# Side-chain substitutions in a minibinder against a chlamydial Dps protein

A lone histidine marks one edge of the site considered here, a largely helical surface where leucines and glycines lie among charged side chains. The target is the DNA protection during starvation protein (Dps) from Chlamydiota, and the binder is a helical miniprotein of 75 residues. All structures and all changes in binding described here come from prediction, not from measurement.

Target sequence: MELETGMDKDQRGVVAGGLSKLLADTYILYLKTQNSHWNVIGPEFYSLHLLFQSQYEEMAEAVDEIAERIRALGFFIEGTSEAFGNLSTVHEDEKVLPKHEMIQQLVKGHEVVICEARNLSDLAEEHKDPATVDLMGRRLNAHEKAAWMLRSQL

Starting binder sequence: SNWVRRIFEAALEALENAKEILRKQLKKLEEEDDGDDDDDLKKKKKRRRKQIAWFDKSRAEVAEKMEEFEEEQNQ

The predicted pose of the binder on its target:
Amino acid sequence: MELETGMDKDQRGVVAGGLSKLLADTYILYLKTQNSHWNVIGPEFYSLHLLFQSQYEEMAEAVDEIAERIRALGFFIEGTSEAFGNLSTVHEDEKVLPKHEMIQQLVKGHEVVICEARNLSDLAEEHKDPATVDLMGRRLNAHEKAAWMLRSQL
Amino acid sequence: SNWVRRIFEAALEALENAKEILRKQLKKLEEEDDGDDDDDLKKKKKRRRKQIAWFDKSRAEVAEKMEEFEEEQNQ
Repeated sequence: MELETGMDKDQRGVVAGGLSKLLADTYILYLKTQNSHWNVIGPEFYSLHLLFQSQYEEMAEAVDEIAERIRALGFFIEGTSEAFGNLSTVHEDEKVLPKHEMIQQLVKGHEVVICEARNLSDLAEEHKDPATVDLMGRRLNAHEKAAWMLRSQL
Repeated sequence: SNWVRRIFEAALEALENAKEILRKQLKKLEEEDDGDDDDDLKKKKKRRRKQIAWFDKSRAEVAEKMEEFEEEQNQ
């Protein structure tokens, strides 16, 4: 289907390619955060349990938003867990980590997504996509705040 | 049998397609370069090279995951 929105298919494709990577990374980070919510132990359990929950709930909304932006640009999503895991470069741990390492890994995951969102903001600006620039600004604000709150637990 | 490999290949293809579009854009900018001191053109070329490098890095990381997966299957 040809879209008449002021972006050509190549412009939409470049942005959608970047958004697809971000979608996968955000989804894996959401799962890591939810897993941490389940498995954290220690004297800070209650506060961390609630912090992790608020963060993965925010990322669940973000996943939907990113996916719908890809769709609005005219591209389908391969939204299986295997596709996301294969595309994502957010590190997945094979075991439950102690609290400090758990939090450190979540911070690293946010940094991956932050750097990608920053790059994608520049890419979208160059390809006539201010709606994606706005989305990236909101993602940067959310992930940078989340990373700061996680670092404060170390 | 080859389902997981096909998914890795689809991920790599998506990143490669975005990179190839950027390469075409860079080639057009290089064809517009007449050797002038156009700072705007220099900035655009630098940004395109940076964007291409980002997709290359992402593709290399996905390819590394694919290699690790294949090594696990051979054990």

Each mutant is made from the parent, meaning the best design so far, and is compared with it. Substitutions are always in the binder.

## 1. W54S

W54 lies in helix 2 and has no assignable contacts, because the starting design cannot be placed reliably on the target. Replacing it with serine leaves the ranking about the same. The mutant's placement is also uncertain, so the comparison says little about this side chain, and the parent is kept.

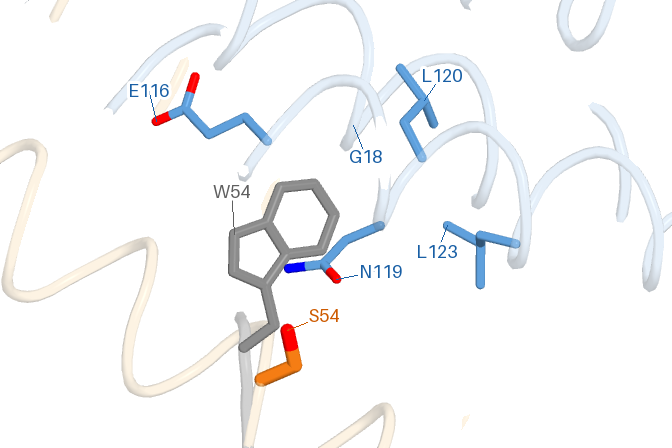
W54S near target G18, E116, N119, L120 and L123, with the old side chain in gray, the new one in orange and target residues in blue. Each close-up shows one of several predicted models, with close polar atoms joined by dashes; the description keeps to bonds found in a majority of the models.

## 2. R47Q

Glutamine replaces R47, another helix 2 residue with no defined partner. Predicted binding is essentially unchanged. Q47 rests against target E126 and forms a hydrogen bond with it, but this brings no clear advantage and is not carried forward.

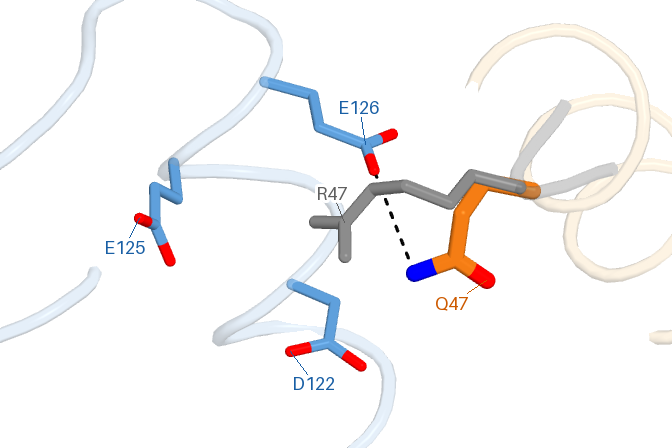
R47Q beside target D122, E125 and E126.

## 3. F8L/L22F

Two helix 1 residues, neither with established contacts, exchange side chains. The mutant ranks lower and is set aside. It still has no dependable binding mode, so contacts cannot explain the decline or assign it to either substitution.

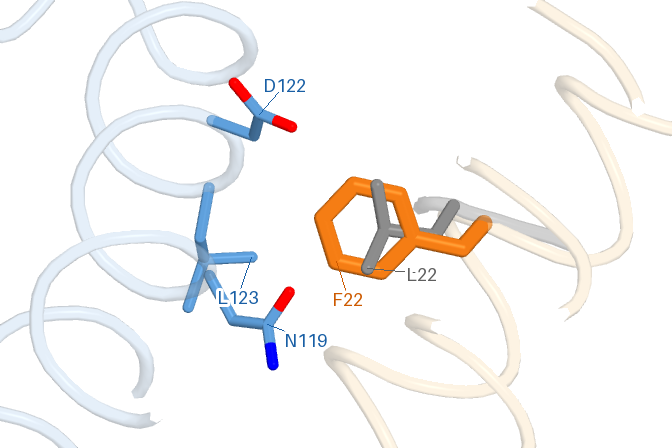
L22F near target N119, D122 and L123, with the old binder laid onto the new pose.

## 4. L22M/E61R

L22 becomes a flexible methionine, while E61 in helix 2 reverses its charge; the partners of both are unknown in the parent. The pair is computed to be unfavorable. With the placement again unresolved, no structural cause is evident, and the starting design remains the parent.

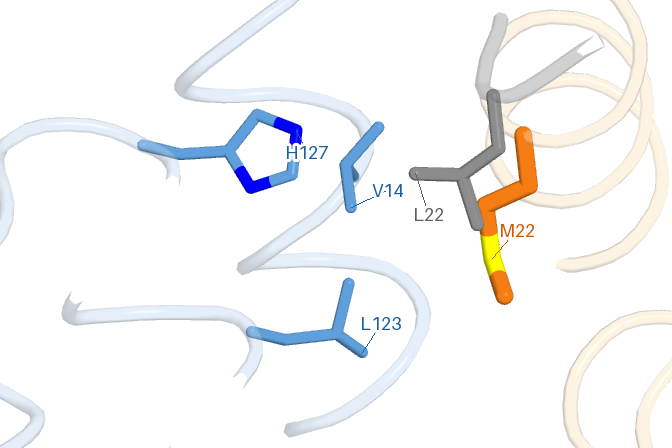
L22M with target V14, L123 and H127.

## 5. F8Y

This substitution adds a hydroxyl to the ring of F8, whose position against the target is undefined. It is predicted to stabilize the complex, and the mutant becomes the parent.

Y8 lies against target A24 and I28 and forms a hydrogen bond with D25. Tyrosine can cover a nonpolar patch while engaging a neighboring carboxylate, which may help the binder settle into one orientation at this stage.

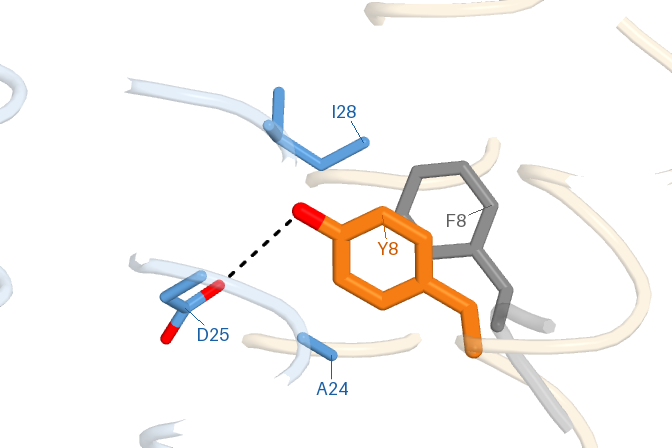
F8Y near target A24, D25 and I28, with the old binder superimposed on the new pose.

## 6. A11I/Q51I

Isoleucine is introduced into each helix. In the parent, A11 in helix 1 grazes target S20, K21 and A24, while Q51 in helix 2 contacts target L123 and hydrogen-bonds to E126. The mutant ranks about level with the parent and is not retained.

The binder shifts, bringing I11 against target F84, I51 against target N119 and L123, and Q25 against target H127. Meanwhile, binder R6 loses its salt bridge to target E82, and I7 leaves target A24 and Y27. These gains and losses may roughly cancel.

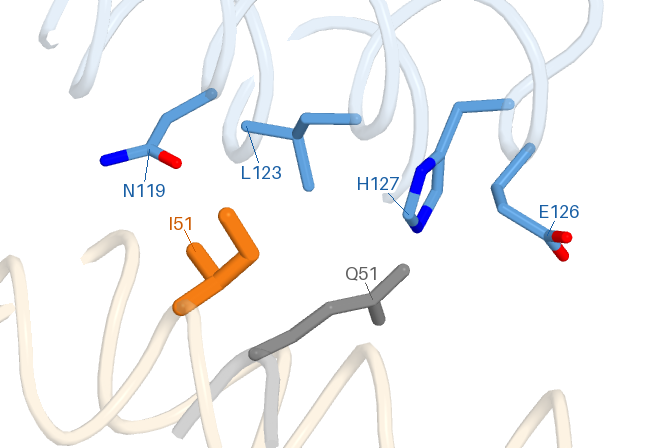
Q51I among target N119, L123, E126 and H127.

## 7. Q51W

Q51, the partner of target L123 and E126, now changes alone to tryptophan. The modelled interaction gets stronger, and W51 is carried forward.

The indole spreads over target D122, L123, E126 and H127, and binder R47 gains a hydrogen bond to the backbone of D122. A broad ring can span neighboring turns of a helix, which probably explains its advantage over the smaller glutamine. The gain comes despite the loss of the salt bridge from R6 to target E82 and the hydrogen bond from Y8 to target D25.

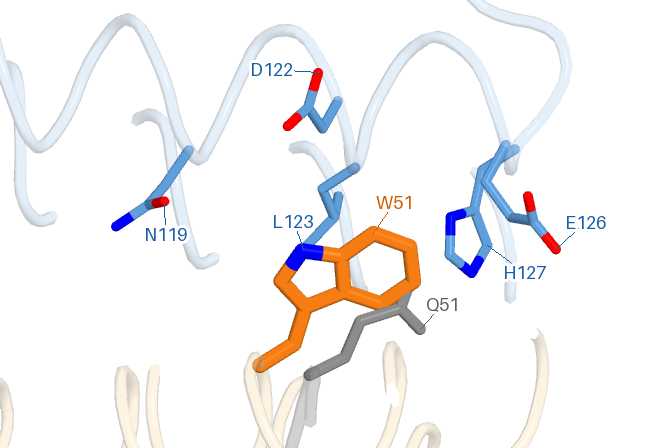
Q51W with target N119, D122, L123, E126 and H127.

## 8. Q25E/S58A

Q25 in helix 1, hydrogen-bonded to target H127, becomes acidic, and S58 in helix 2, which touches target K21, loses its hydroxyl. The computed effect is negligible, and the parent stands.

E25 keeps the hydrogen bond and also leans on the histidine, A58 still meets K21, and binder W54 picks up target G18. Both replacements seem able to do what the original residues do.

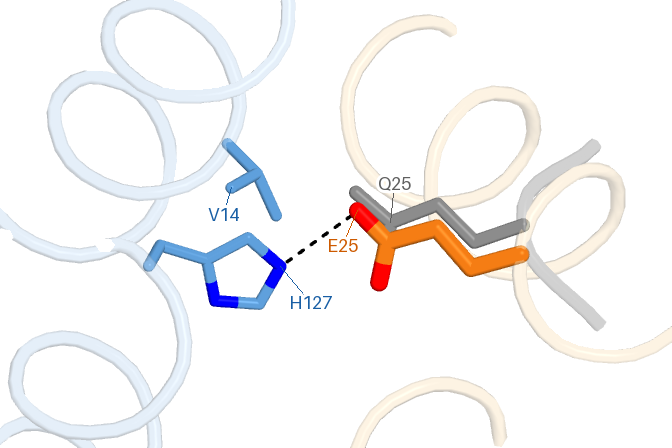
Q25E beside target V14 and H127.

## 9. W3Y/N17S

Both substitutions shrink helix 1 side chains: W3, which rests on target E82, and N17, which only brushes target G13. By the model, the mutant is about as likely to bind as the parent, so neither is kept.

Y3 contacts target A83, N86 and L87 and hydrogen-bonds to N86. S17 has no consistent partner, and binder R47 loses its bond to the backbone of target D122. The tyrosine's new contacts may simply offset those given up.

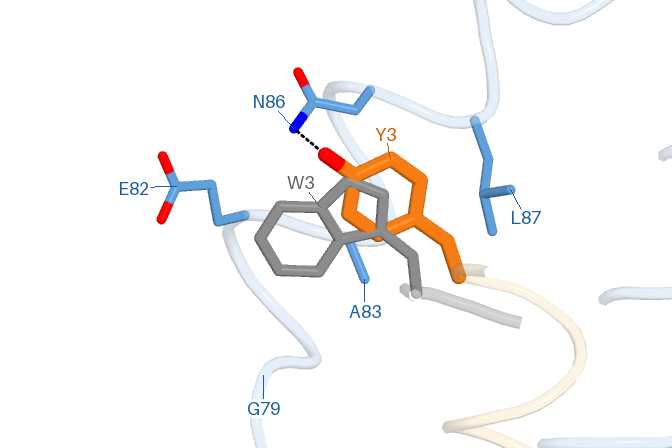
W3Y with target G79, E82, A83, N86 and L87.

## 10. V4T/A11V

In helix 1, V4 lightly touches target L87 and E92, and A11 just reaches target S20. Changing them to threonine and valine is computed to be favorable, and both enter the parent.

The contacts offer little explanation, since T4 only skims L87 and V11 remains marginal at S20. Elsewhere, binder W54 trades target L120 for G18, and R47 loses its backbone bond to target D122. A small adjustment in fit is possible, but neither substitution can be credited alone.

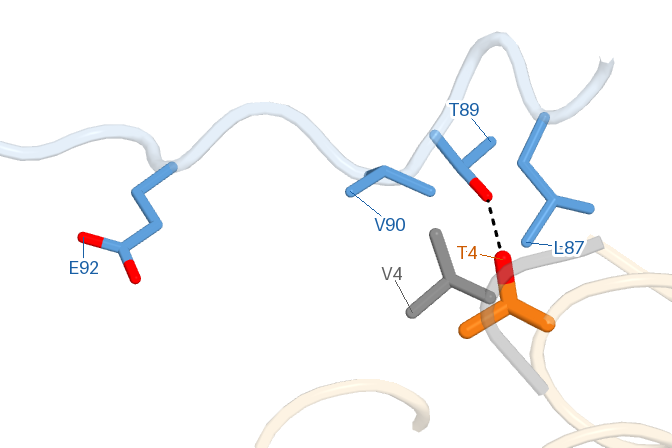
V4T near target L87, T89, V90 and E92.

## 11. I7Y/W51V

I7 in helix 1, seated against target G79, F84 and L87, grows to tyrosine. W51, which hydrogen-bonds to target N119 and covers D122, L123, E126 and H127, shrinks to valine. The combination is predicted to destabilize the complex severely and is discarded.

The binder no longer has a reliable position. Valine is probably too short to replace the indole, and tyrosine may crowd the target around G79, but the two effects cannot be separated.

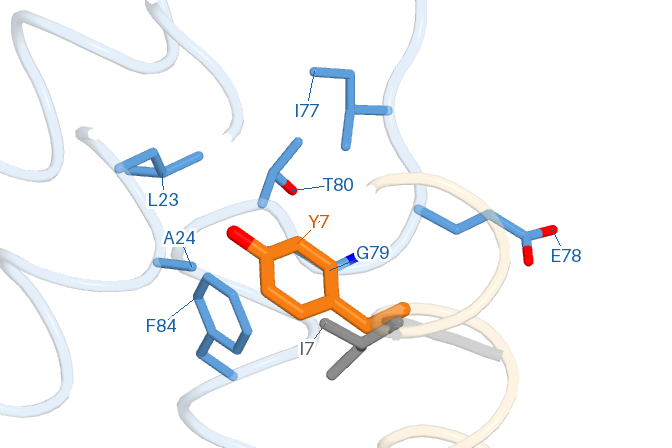
I7Y near target L23, A24, I77, E78, G79, T80 and F84, with the mutant laid onto the parent's pose.

## 12. Y8I/M66Y

Y8 becomes isoleucine and M66 in helix 2 becomes tyrosine; in the current parent, neither maintains contact with the target. The mutant ranks higher and takes over as parent.

The binder moves, and I8 meets target A83, N86 and L87, while Y66 finds no lasting partner. Binder W3 now lies on target E78 and T80 and hydrogen-bonds to E78, whereas binder I21, F55 and S58 leave target G13, G17 and K21, respectively. A branched aliphatic residue plausibly suits the alanine and leucine that position 8 now faces, although an indirect contribution from Y66 cannot be excluded.

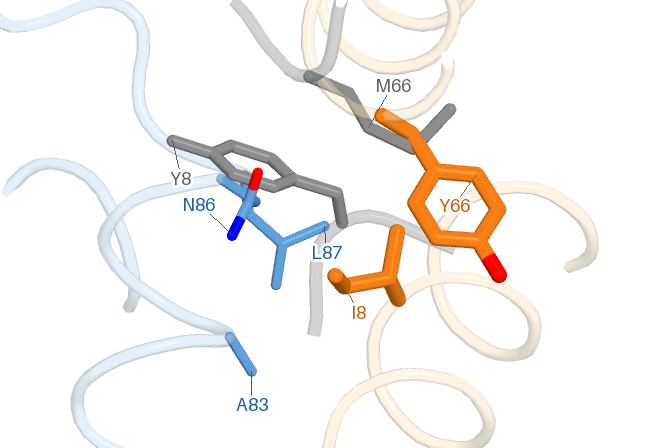
Y8I/M66Y with target A83, N86 and L87.

## 13. F69I

F69, near the end of helix 2, lies across target E82 and N86. With isoleucine in its place, the modelled interaction gets weaker, so phenylalanine stays. I69 retains N86 but not E82, suggesting that the reach of a flat ring is needed to cover both.

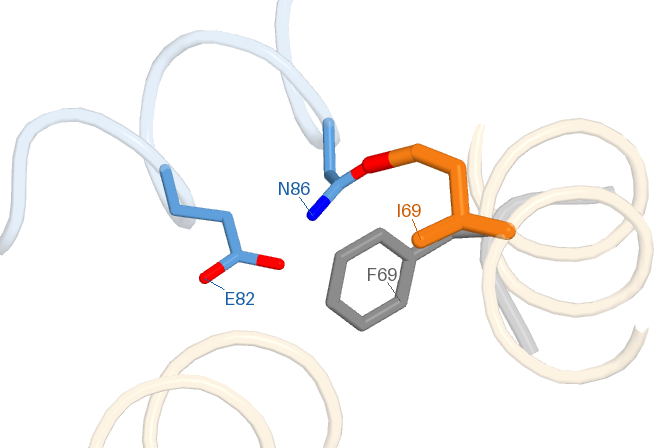
F69I beside target E82 and N86.

## 14. A14N/I21V

In helix 1, asparagine replaces A14, which just touches target G17, and valine replaces I21, which contacts target D10 and V14. By the model, this mutant is much less likely to bind, and it is dropped.

V21 keeps the same partners, and N14 has no persistent one. Binder W54 gains target L120, but W3, I7 and V11 lose packing against target E78, T80 and S20, respectively. A larger polar residue may fit poorly where the helix passes a target glycine, though the shortening at position 21 could also contribute.

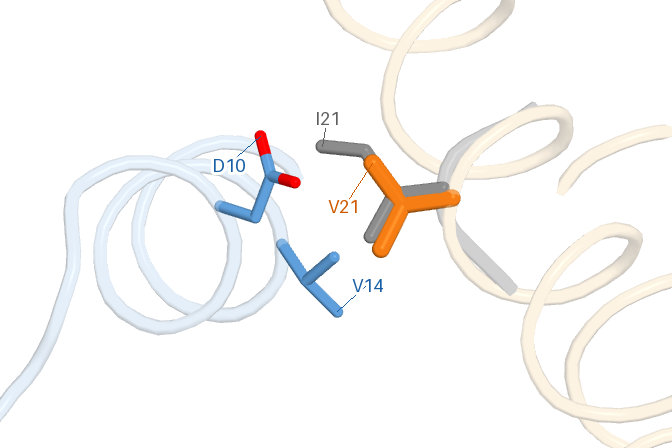
I21V beside target D10 and V14.

## 15. F69W

The F69 ring that covers target E82 and N86 is enlarged to an indole. Predicted stability hardly changes, and the parent is kept.

W69 preserves both contacts and adds a hydrogen bond to E82, while binder E61 switches from packing to hydrogen bonding at target T89. Taken with F69I, this suggests that aromatic coverage matters here. An extra surface hydrogen bond, which must compete with water, may add little.

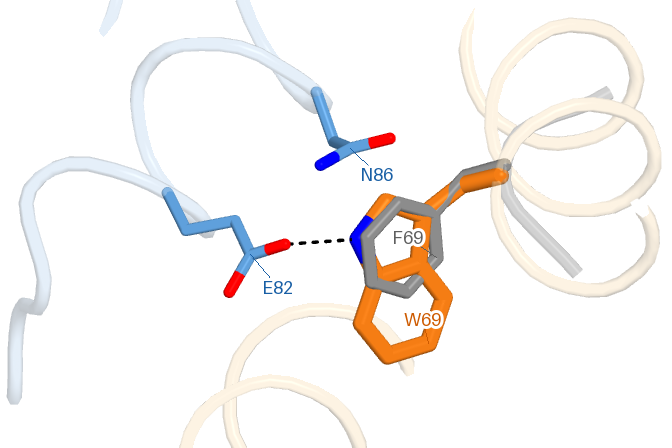
F69W beside target E82 and N86.

## 16. I7G

Glycine removes the side chain of I7, which now sits against target E78, G79 and T80 in a loop and against nearby A83. The substitution is computed to be unfavorable and is not adopted.

G7 scarcely reaches E78, and binder W3 loses its hold on both E78 and T80. Isoleucine therefore appears to support the neighboring tryptophan as well as covering the loop itself. Glycine may also loosen the helix.

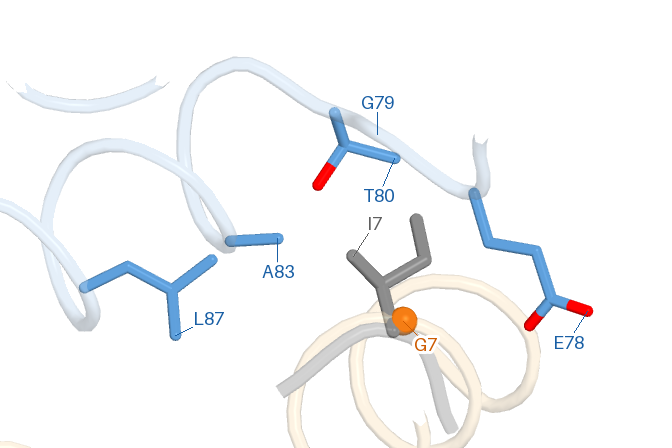
I7G with target E78, G79, T80, A83 and L87.

## 17. W54N

Asparagine replaces W54, whose ring lies among target G18, K21, E116 and N119. The mutant ranks far lower, and tryptophan is retained.

N54 hydrogen-bonds to N119 but gives up the ring's packing. Binder F55 gains target G17, yet W3 and T4 lose hydrogen bonds to target E78 and T80, respectively, and I7 leaves T80. The indole probably anchors the binder by bridging two target helices. The indifference to W54S earlier may reflect a starting design with no settled interface to lose.

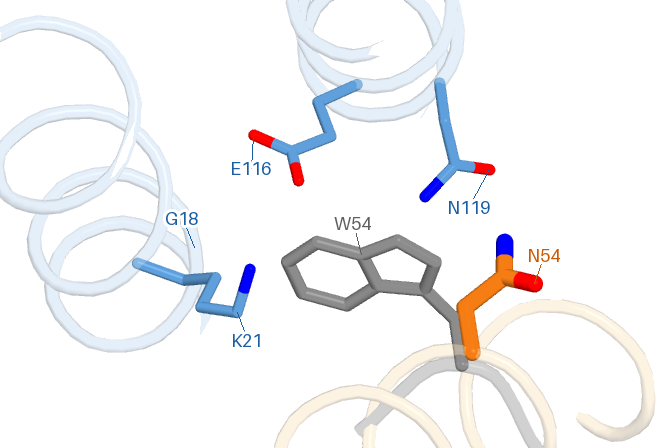
W54N among target G18, K21, E116 and N119.

## 18. A14N/W54N

Asparagine replaces both A14, at the fringe of target G17, and W54, which spans target G18, K21, E116 and N119. The pair is predicted to destabilize the complex greatly, and the parent stands.

N14 grazes target S20, N54 again only hydrogen-bonds to N119, and binder V11 loses its contact with S20. Because W54N alone produces a large decline, this mutant does not establish a separate cost for A14N.

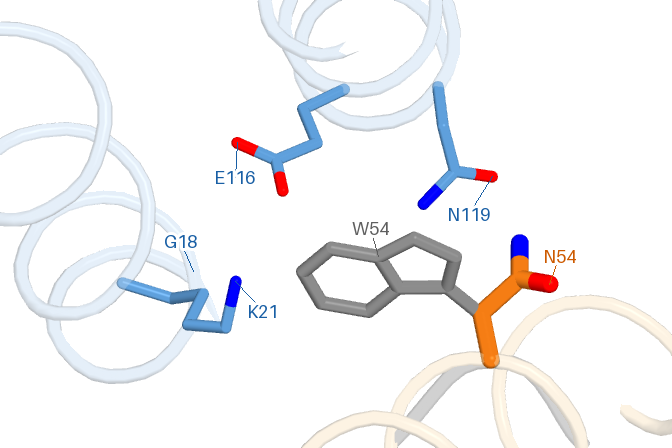
W54N in the double mutant, with target G18, K21, E116 and N119.

## The resulting design and the preferences of the site

The best design is the mutant from section 12, which carries V4T/F8I/A11V/Q51W/M66Y relative to the start. It ranks far higher than the starting design, and its interface is predicted with confidence.

Final binder sequence: SNWTRRIIEAVLEALENAKEILRKQLKKLEEEDDGDDDDDLKKKKKRRRKWIAWFDKSRAEVAEKYEEFEEEQNQ

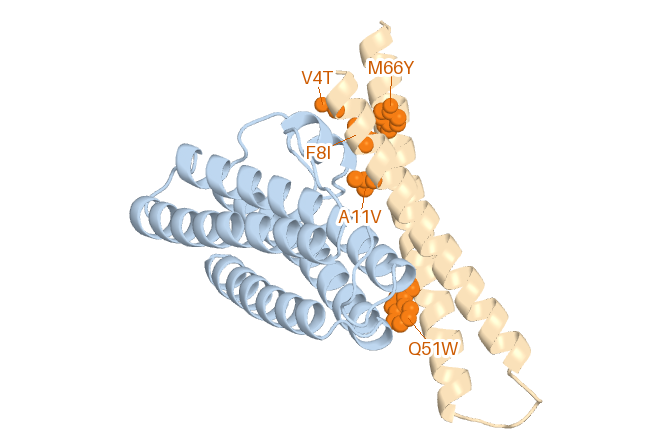
The whole final complex, with the target in pale blue, the binder in pale orange and side chains that differ from the start as orange spheres.

The predictions favor large aromatic residues along binder helix 2, where single substitutions support three positions. W51 covers target D122, L123, E126 and H127 and hydrogen-bonds to N119. W54 bridges target G18 and K21 on one helix and E116 and N119 on another. Position 69 accepts phenylalanine or tryptophan over target E82 and N86. Binder R47 and R48 add salt bridges to target E126, although their value is not established.

On helix 1, the predictions favor compact nonpolar side chains. I7 covers the target loop from E78 to T80, where binder W3 and T4 supply hydrogen bonds. I8 and V11 meet target L87, and A18, I21 and L22 gather around target V14, but none of these five is tested alone in its final form.

The changes to avoid, by the model, are a small polar residue in place of W54, glycine at position 7 and isoleucine in place of the ring at position 69. I7Y/W51V and A14N/I21V are strongly disfavored as pairs. Overall, the modelled site rewards broad, well-fitted packing more consistently than additional hydrogen bonds.